The target is amidophosphoribosyltransferase from Chloroflexota.

Target sequence: MERPYCDICAQPGIDGQCEPCLEHPNEIDGIRAPYLFDGPLREAVHRLKYRGWKAAAPVLGGLMADYLEDRKIPGQALVPVPLHPRRLRGRGYNQSHLLAKETGKMLDIPVRQDLLVRTKDSPPQVESTSSEERRANVAGIFQASPEARGTSVILVDDVTTTGSTLFACAETLKDAGAESVWGLVLAMDS

Starting binder sequence: SKRRRRRRYRLKFLEALLQASPEEYDAVAADFKRFFAAFNAGRVDRYEFSFKDEAGRTVTVHIVVD

Modelled complex:
Amino acid sequence: MERPYCDICAQPGIDGQCEPCLEHPNEIDGIRAPYLFDGPLREAVHRLKYRGWKAAAPVLGGLMADYLEDRKIPGQALVPVPLHPRRLRGRGYNQSHLLAKETGKMLDIPVRQDLLVRTKDSPPQVESTSSEERRANVAGIFQASPEARGTSVILVDDVTTTGSTLFACAETLKDAGAESVWGLVLAMDS
Amino acid sequence: SKRRRRRRYRLKFLEALLQASPEEYDAVAADFKRFFAAFNAGRVDRYEFSFKDEAGRTVTVHIVVD
């Protein structure tokens, strides 16, 4: 994916930062995506997610590794965005973990799936009476390991639209003391 | 650059996997591994591989390394 795009969320067609990122600063240091979510890449991601197409993981991970090496994104660890436990049981694997493993293998960067987990039971809030609870994406969805303290993390996911999941992950990791958090996705879905 | 060429070649293998019938996936993956081993060692000028698509037709892919 070529410039211009938002320096933070990578939304296409933005020079500098987009208005949402300026008005609502995020703790993520940036999101980068080598591709737009269209054509062959859209089909490949669909098959990886829904048809068990693990055979593509080395090729897709290689695309991510080539991009990451070019862009000098700081990272001591690759952290796959956690898949909901129910989805993991049904699918049998986390596609972001498969991508992170292949990317990390090629770049000799450890994959630290333990640094960030998705909560298994996130009961809905009791009816909220305060504006503090408007930060809903952080309300018990993710939990970071204390070992994230002082780390430079690269979050790995397959596709993002607005970056909201990556923002929630990054906030959780930064609250645990991560030094920097970048998001790397295969594709930006407009 | 060599990195831009690697990305282009990886996309060619992705397109091949997308066209290939499922029983061909291991063969295409073997070609992927063989090509990149030779490419990284500087020992390939041209590479060719074939697979059956989902309609049963033979597809041939040509890679020229400059």

All complexes are modeled, and the binding outcomes drawn from them are predictions rather than measurements.

## Design 1: Leu11→Tyr and Leu18→Glu

The prediction for Leu11→Tyr with Leu18→Glu, both in the binder's first helix, is that binding is sharply down. Leu11 originally rests against target Tyr35, while Leu18 contacts target Pro40, Glu43, Ala44, Arg47 and Trp53. The variant cannot be placed reliably, so its contacts are unknown. Extra bulk at 11 or a partly buried charge at 18 could be responsible. The starting binder remains the template, the best design so far, on which further changes are made.

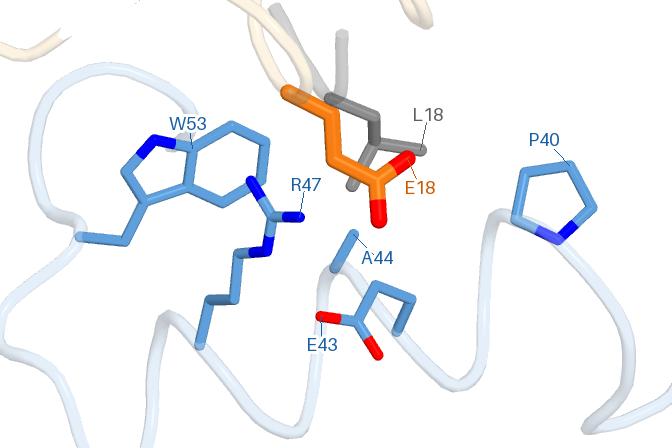
Leu18→Glu overlaid on the template's pose, with the old side chain gray, the new one orange, and target Pro40, Glu43, Ala44, Arg47 and Trp53 blue. Only one of the repeated predictions is pictured each time, with dashes for its possible hydrogen bonds; a bond that most other predictions lack is treated as absent in the text.

## Design 2: Arg10→His

Arg10→His, in helix 1, is predicted to be affinity-neutral. Histidine replaces a salt bridge to target Asp66 with a hydrogen bond and lies against target Gly62, Leu63 and Asp66. These contacts appear to compensate for the lost charge pair. The template keeps Arg10.

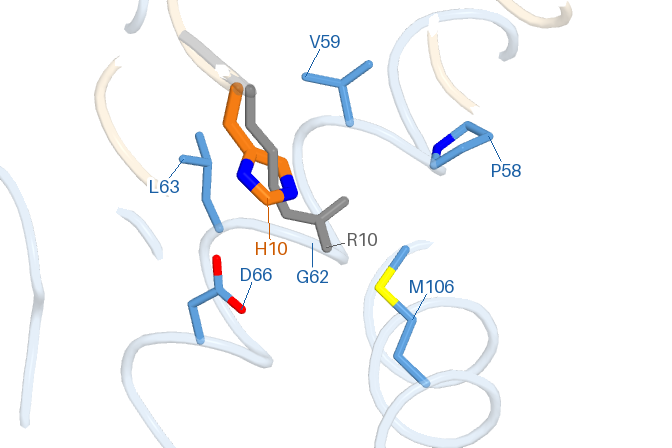
Arg10→His beside target Gly62, Leu63 and Asp66.

## Design 3: Arg3→Ser and Tyr25→Phe

With Arg3→Ser and Tyr25→Phe, the binder is expected to hold the target about as tightly as before. Position 3, early in helix 1, loses its salt bridge to target Asp70. In helix 2, Phe25 stays against target Trp53 and Ala55 but lacks the hydroxyl that hydrogen-bonds to Trp53. Neither polar interaction seems essential, and neither change is kept.

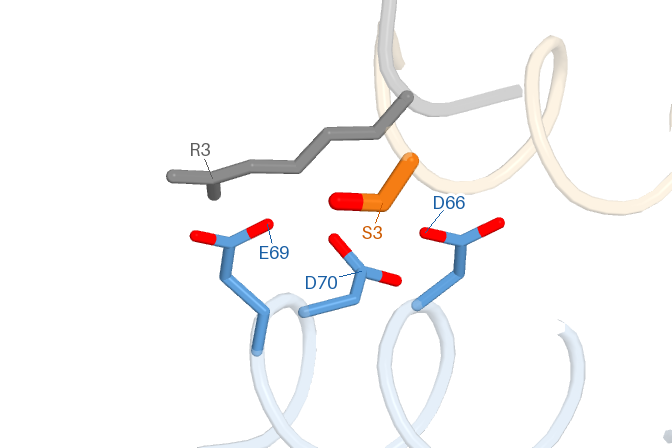
Arg3→Ser near target Asp66, Glu69 and Asp70.

## Design 4: Leu17→Tyr and Tyr25→Phe

Predicted affinity for the variant with Leu17→Tyr and Tyr25→Phe goes down. In helix 1, Leu17 touches target Trp53, Ala56 and Val59, whereas tyrosine retains only Val59. Phe25 again forfeits the hydrogen bond to target Trp53. That loss is tolerated in design 3, which suggests a poor fit for the ring at 17, although neither change is tested alone. The template stands.

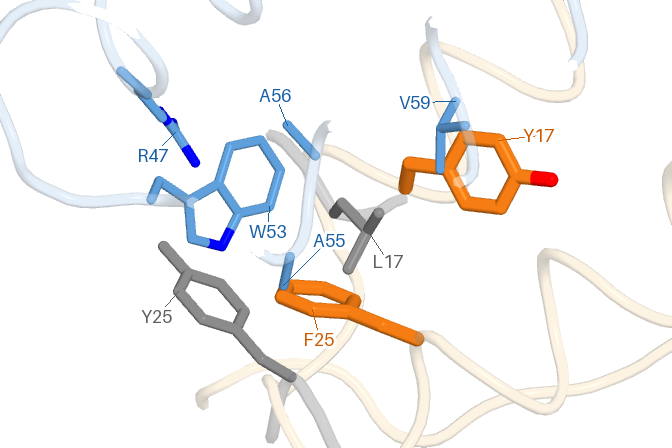
Leu17→Tyr and Tyr25→Phe with target Trp53, Ala55, Ala56 and Val59.

## Design 5: Arg10→Asn

The predicted binding outlook for Arg10→Asn is negative. Asparagine touches target Leu63 and hydrogen-bonds to Asp66, but gives up the salt bridge and close packing with that aspartate. Because histidine manages without the salt bridge, asparagine's smaller contact surface is a plausible cause. Arg10 stays.

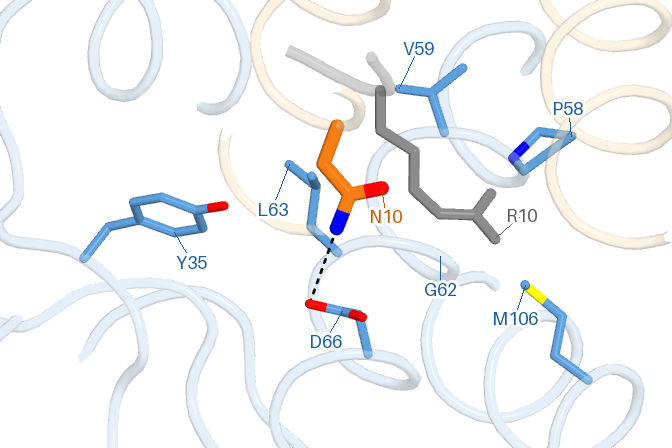
Arg10→Asn beside target Gly62, Leu63 and Asp66.

## Design 6: Arg7→Ser

For Arg7→Ser, in helix 1, the prediction is that binding is up by a wide margin. Arginine only grazes target Tyr35, while serine hydrogen-bonds to target Asp66. Elsewhere, binder Arg10 gains a hydrogen bond to the backbone of target Gly62 and binder Leu14 reaches target Val59, though binder Leu17 loses target Ala56. A small polar residue may let the helix seat more closely. This design becomes the template.

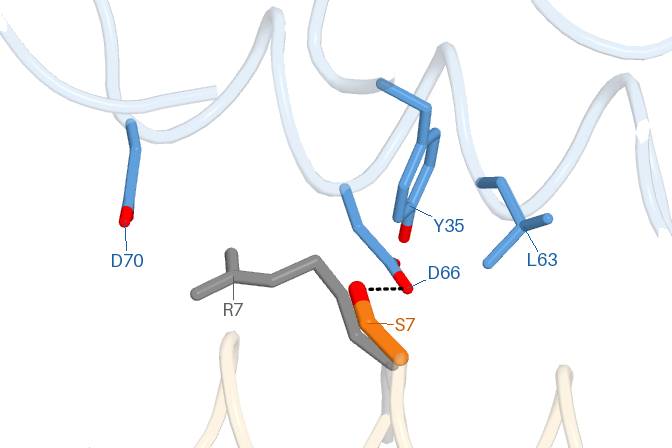
Arg7→Ser among target Tyr35, Leu63, Asp66 and Asp70.

## Design 7: Arg10→Val and Leu18→Met

Together, Arg10→Val and Leu18→Met are predicted to be strongly affinity-reducing. Valine keeps only target Leu63 and cannot reproduce arginine's polar bonds to Gly62 and Asp66. Met18 loses target Pro40, Ala44 and the backbone hydrogen bond to Arg47. The bond from binder Ser7 to target Asp66 also disappears. Either change could account for the drop, and both are discarded.

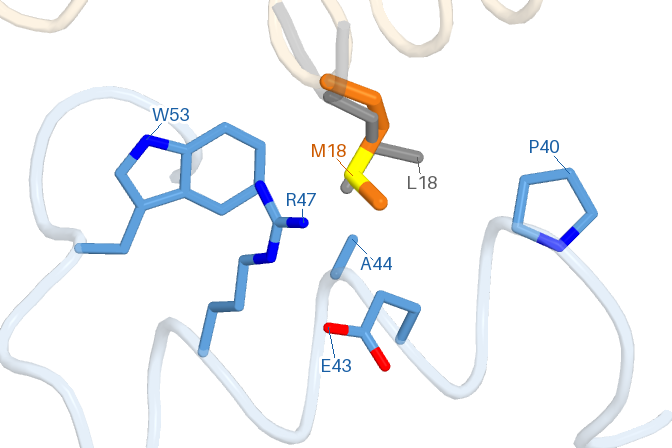
Leu18→Met with target Pro40, Glu43, Ala44, Arg47 and Trp53.

## Design 8: Arg3→Thr and Tyr25→Glu

Arg3→Thr with Tyr25→Glu leaves the modeled binder attached about as tightly as before. Threonine still touches target Asp66 and Asp70, without a salt bridge. Glu25 loses target Ala55 but preserves both the contact and the hydrogen bond with Trp53. Both binder positions appear tolerant, and the template is unchanged.

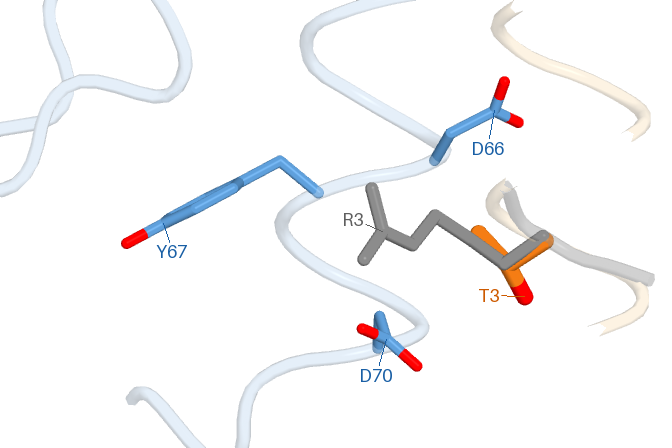
Arg3→Thr near target Asp66, Tyr67 and Asp70.

## Design 9: Leu11→Gln and Leu14→Ile

Predicted affinity for Leu11→Gln with Leu14→Ile falls steeply. Gln11 gives up target Leu63 and only brushes Tyr35. One helical turn along, Ile14 keeps target Val59 and Leu60 but trades Ala44 and Trp53 for Leu63. Binder Ser7 loses its bond to target Asp66. Added polarity at 11 and altered branching at 14 could each disturb the hydrophobic fit. Both leucines stay.

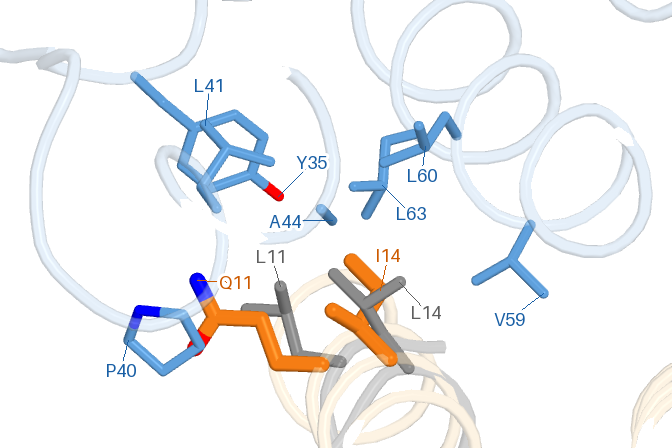
Leu11→Gln and Leu14→Ile with target Tyr35, Ala44, Val59, Leu60 and Leu63.

## Design 10: Arg6→Ala

The computed binding outlook for Arg6→Ala, in helix 1, is positive. Alanine gives up a salt bridge to target Asp66 and scarcely reaches that residue. Binder Leu11 gains target Tyr35, while binder Leu14 loses target Val59. These contacts do not explain the gain, though alanine's helix preference or less crowding of positive charges may contribute. The change joins Ser7 in the template.

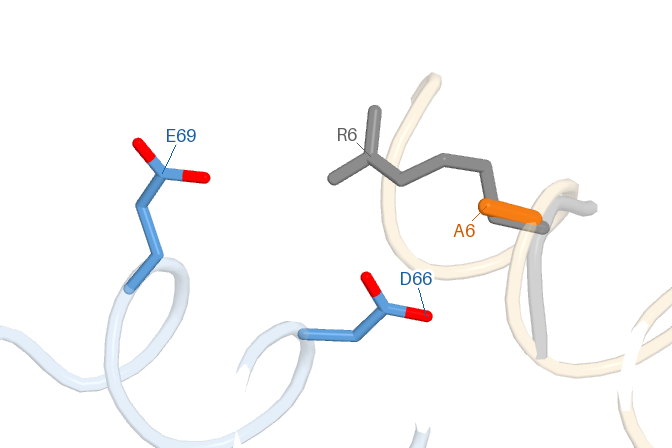
Arg6→Ala near target Asp66 and Glu69.

## Design 11: Arg10→Asn and Leu17→Tyr

The prediction for Arg10→Asn with Leu17→Tyr is that binding is far down. Asn10 retains target Leu63 but loses Gly62, Asp66 and Met106, and Tyr17 exchanges target Ala56 for Val59. Hydrogen bonds from binder Ser7 and Tyr25 also vanish. Asn10 is already unfavorable alone, but the share due to Tyr17 is unresolved. Neither is kept.

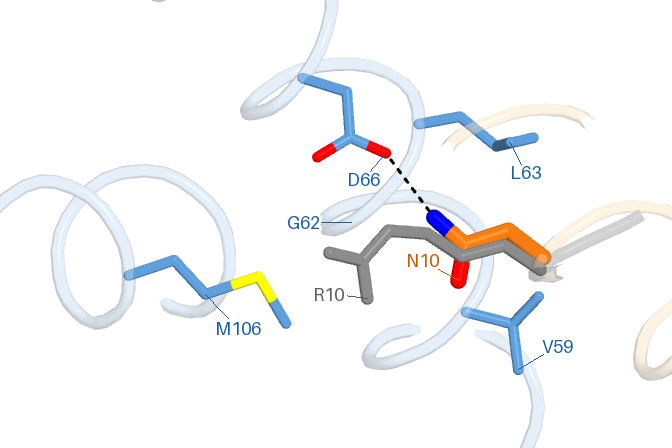
Arg10→Asn with target Gly62, Leu63, Asp66 and Met106.

## Design 12: Leu11→Met

Leu11→Met is computed to be affinity-neutral. Methionine preserves the contacts with target Tyr35 and Leu63 and adds Leu41. A flexible hydrophobic side chain of similar size apparently serves this patch equally well. The template retains leucine.

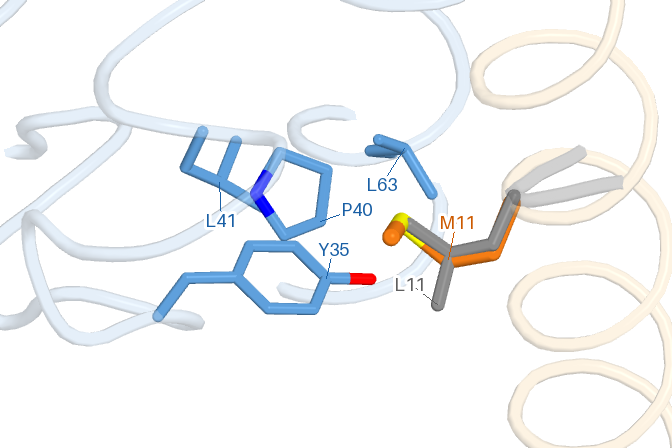
Leu11→Met among target Tyr35, Pro40, Leu41 and Leu63.

## Design 13: Arg4→Lys

After Arg4→Lys, the binder is expected to stick much as before. This helix 1 arginine only skims target Asp70, and lysine makes no lasting target contact, so little seems to be at stake. The change is not adopted.

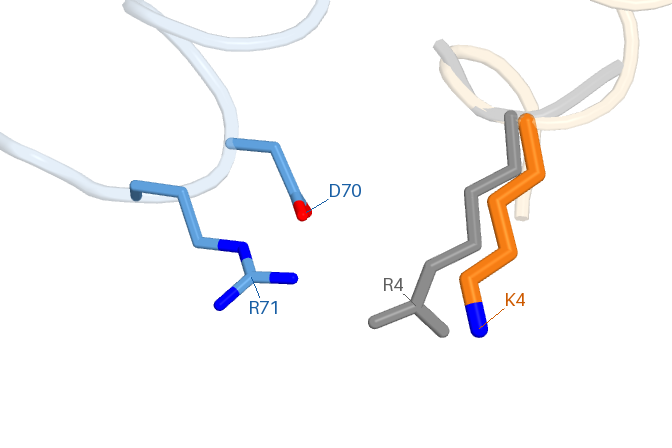
Arg4→Lys near target Asp70 and Arg71.

## Design 14: Arg3→Tyr

Predicted affinity for the Arg3→Tyr variant stays about the same. In this template, Arg3 touches target Asp66 and forms a salt bridge with Glu69. Tyrosine hydrogen-bonds to target Glu69 and lies across Asp66, Glu69 and Asp70. The broader contact may simply offset the lost charge pair. The template stands.

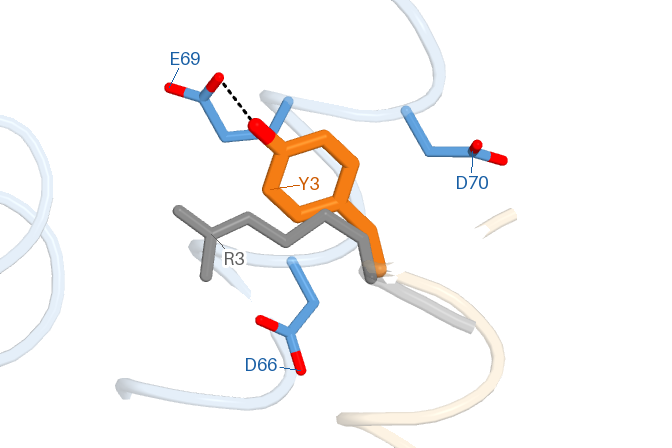
Arg3→Tyr beside target Asp66, Glu69 and Asp70.

## Design 15: Arg3→Ala and Phe32→His

The predicted binding outlook for Arg3→Ala with Phe32→His is positive. Ala3 loses the salt bridge but sits against target Glu69 and Asp70, and binder Ser1 and Arg4 gain contacts with that aspartate. In helix 2, His32 touches target Pro58 and Val59, as phenylalanine does. The binder's N-terminus may settle closer, but the benefit cannot be assigned to either change. Both enter the template.

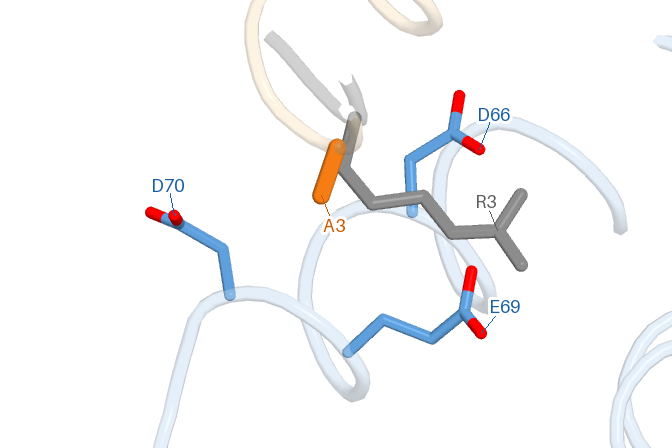
Arg3→Ala beside target Asp66, Glu69 and Asp70.

## Design 16: Leu17→Gly

For Leu17→Gly, the prediction is that binding is sharply down. Leucine contacts target Trp53, Ala56 and Val59, whereas the variant has no dependable modeled placement. Glycine probably leaves this hydrophobic patch uncovered and may also loosen the helix. Leu17 stays.

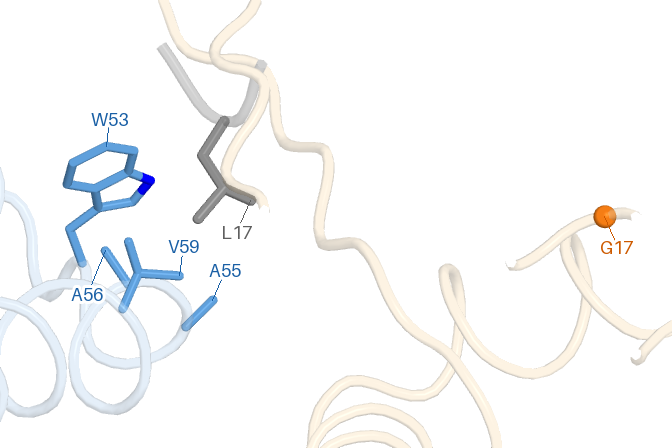
Leu17→Gly overlaid on the template's pose, with target Trp53, Ala55, Ala56 and Val59.

## Design 17: Arg10→Met and Leu14→Met

Arg10→Met with Leu14→Met is predicted to be strongly affinity-reducing. Met10 lies against target Gly62, Leu63 and Asp66 but makes neither of arginine's polar bonds. Met14 gains target Pro40 and Ala44 while losing Trp53. Either loss may matter, and neither change is kept.

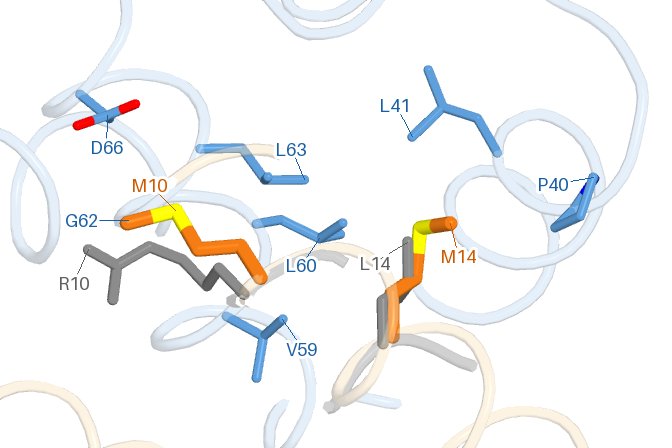
Arg10→Met and Leu14→Met with target Pro40, Leu41, Leu60, Gly62, Leu63 and Asp66.

## Best design and target preferences

Design 15 is the best overall, with predicted binding far better than that of the starting binder. It carries Arg3→Ala, Arg6→Ala, Arg7→Ser and Phe32→His.

Final binder sequence: SKARRASRYRLKFLEALLQASPEEYDAVAADHKRFFAAFNAGRVDRYEFSFKDEAGRTVTVHIVVD

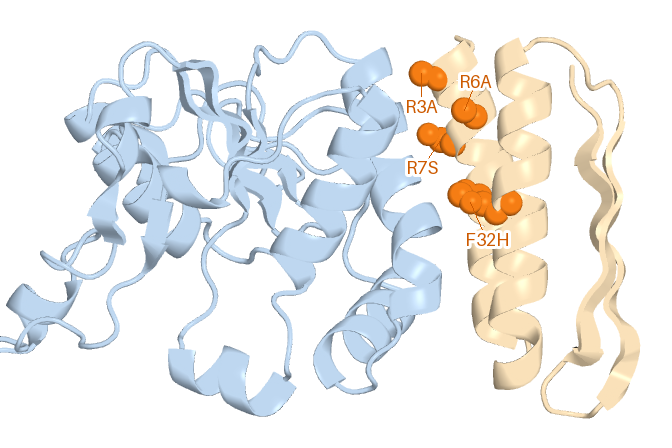
The final complex, with the target pale blue, the binder pale orange, and side chains that differ from the start as orange spheres.

The predictions favor a binder helix that presents leucines at 11, 14, 17 and 18 to the hydrophobic surface around target Tyr35, Leu41, Trp53, Val59 and Leu63, with methionine also acceptable at 11. Alongside them, they favor serine at 7 to hydrogen-bond with target Asp66, and a sizable polar residue at 10, arginine or histidine, that bonds to the same aspartate while covering target Gly62 and Leu63.

More positive charge is not necessarily better, even opposite acidic residues: alanine is preferred to arginine at binder position 6, and position 3 needs no salt bridge. In helix 2, positions 25 and 32 accept some variation.

The predictions argue against asparagine at 10 and glycine at 17. On the less direct evidence of paired changes, they also discourage nonpolar residues at 10, tyrosine or glutamine at 11, tyrosine at 17, and replacing the leucines at 14 and 18, even with similar hydrophobic residues.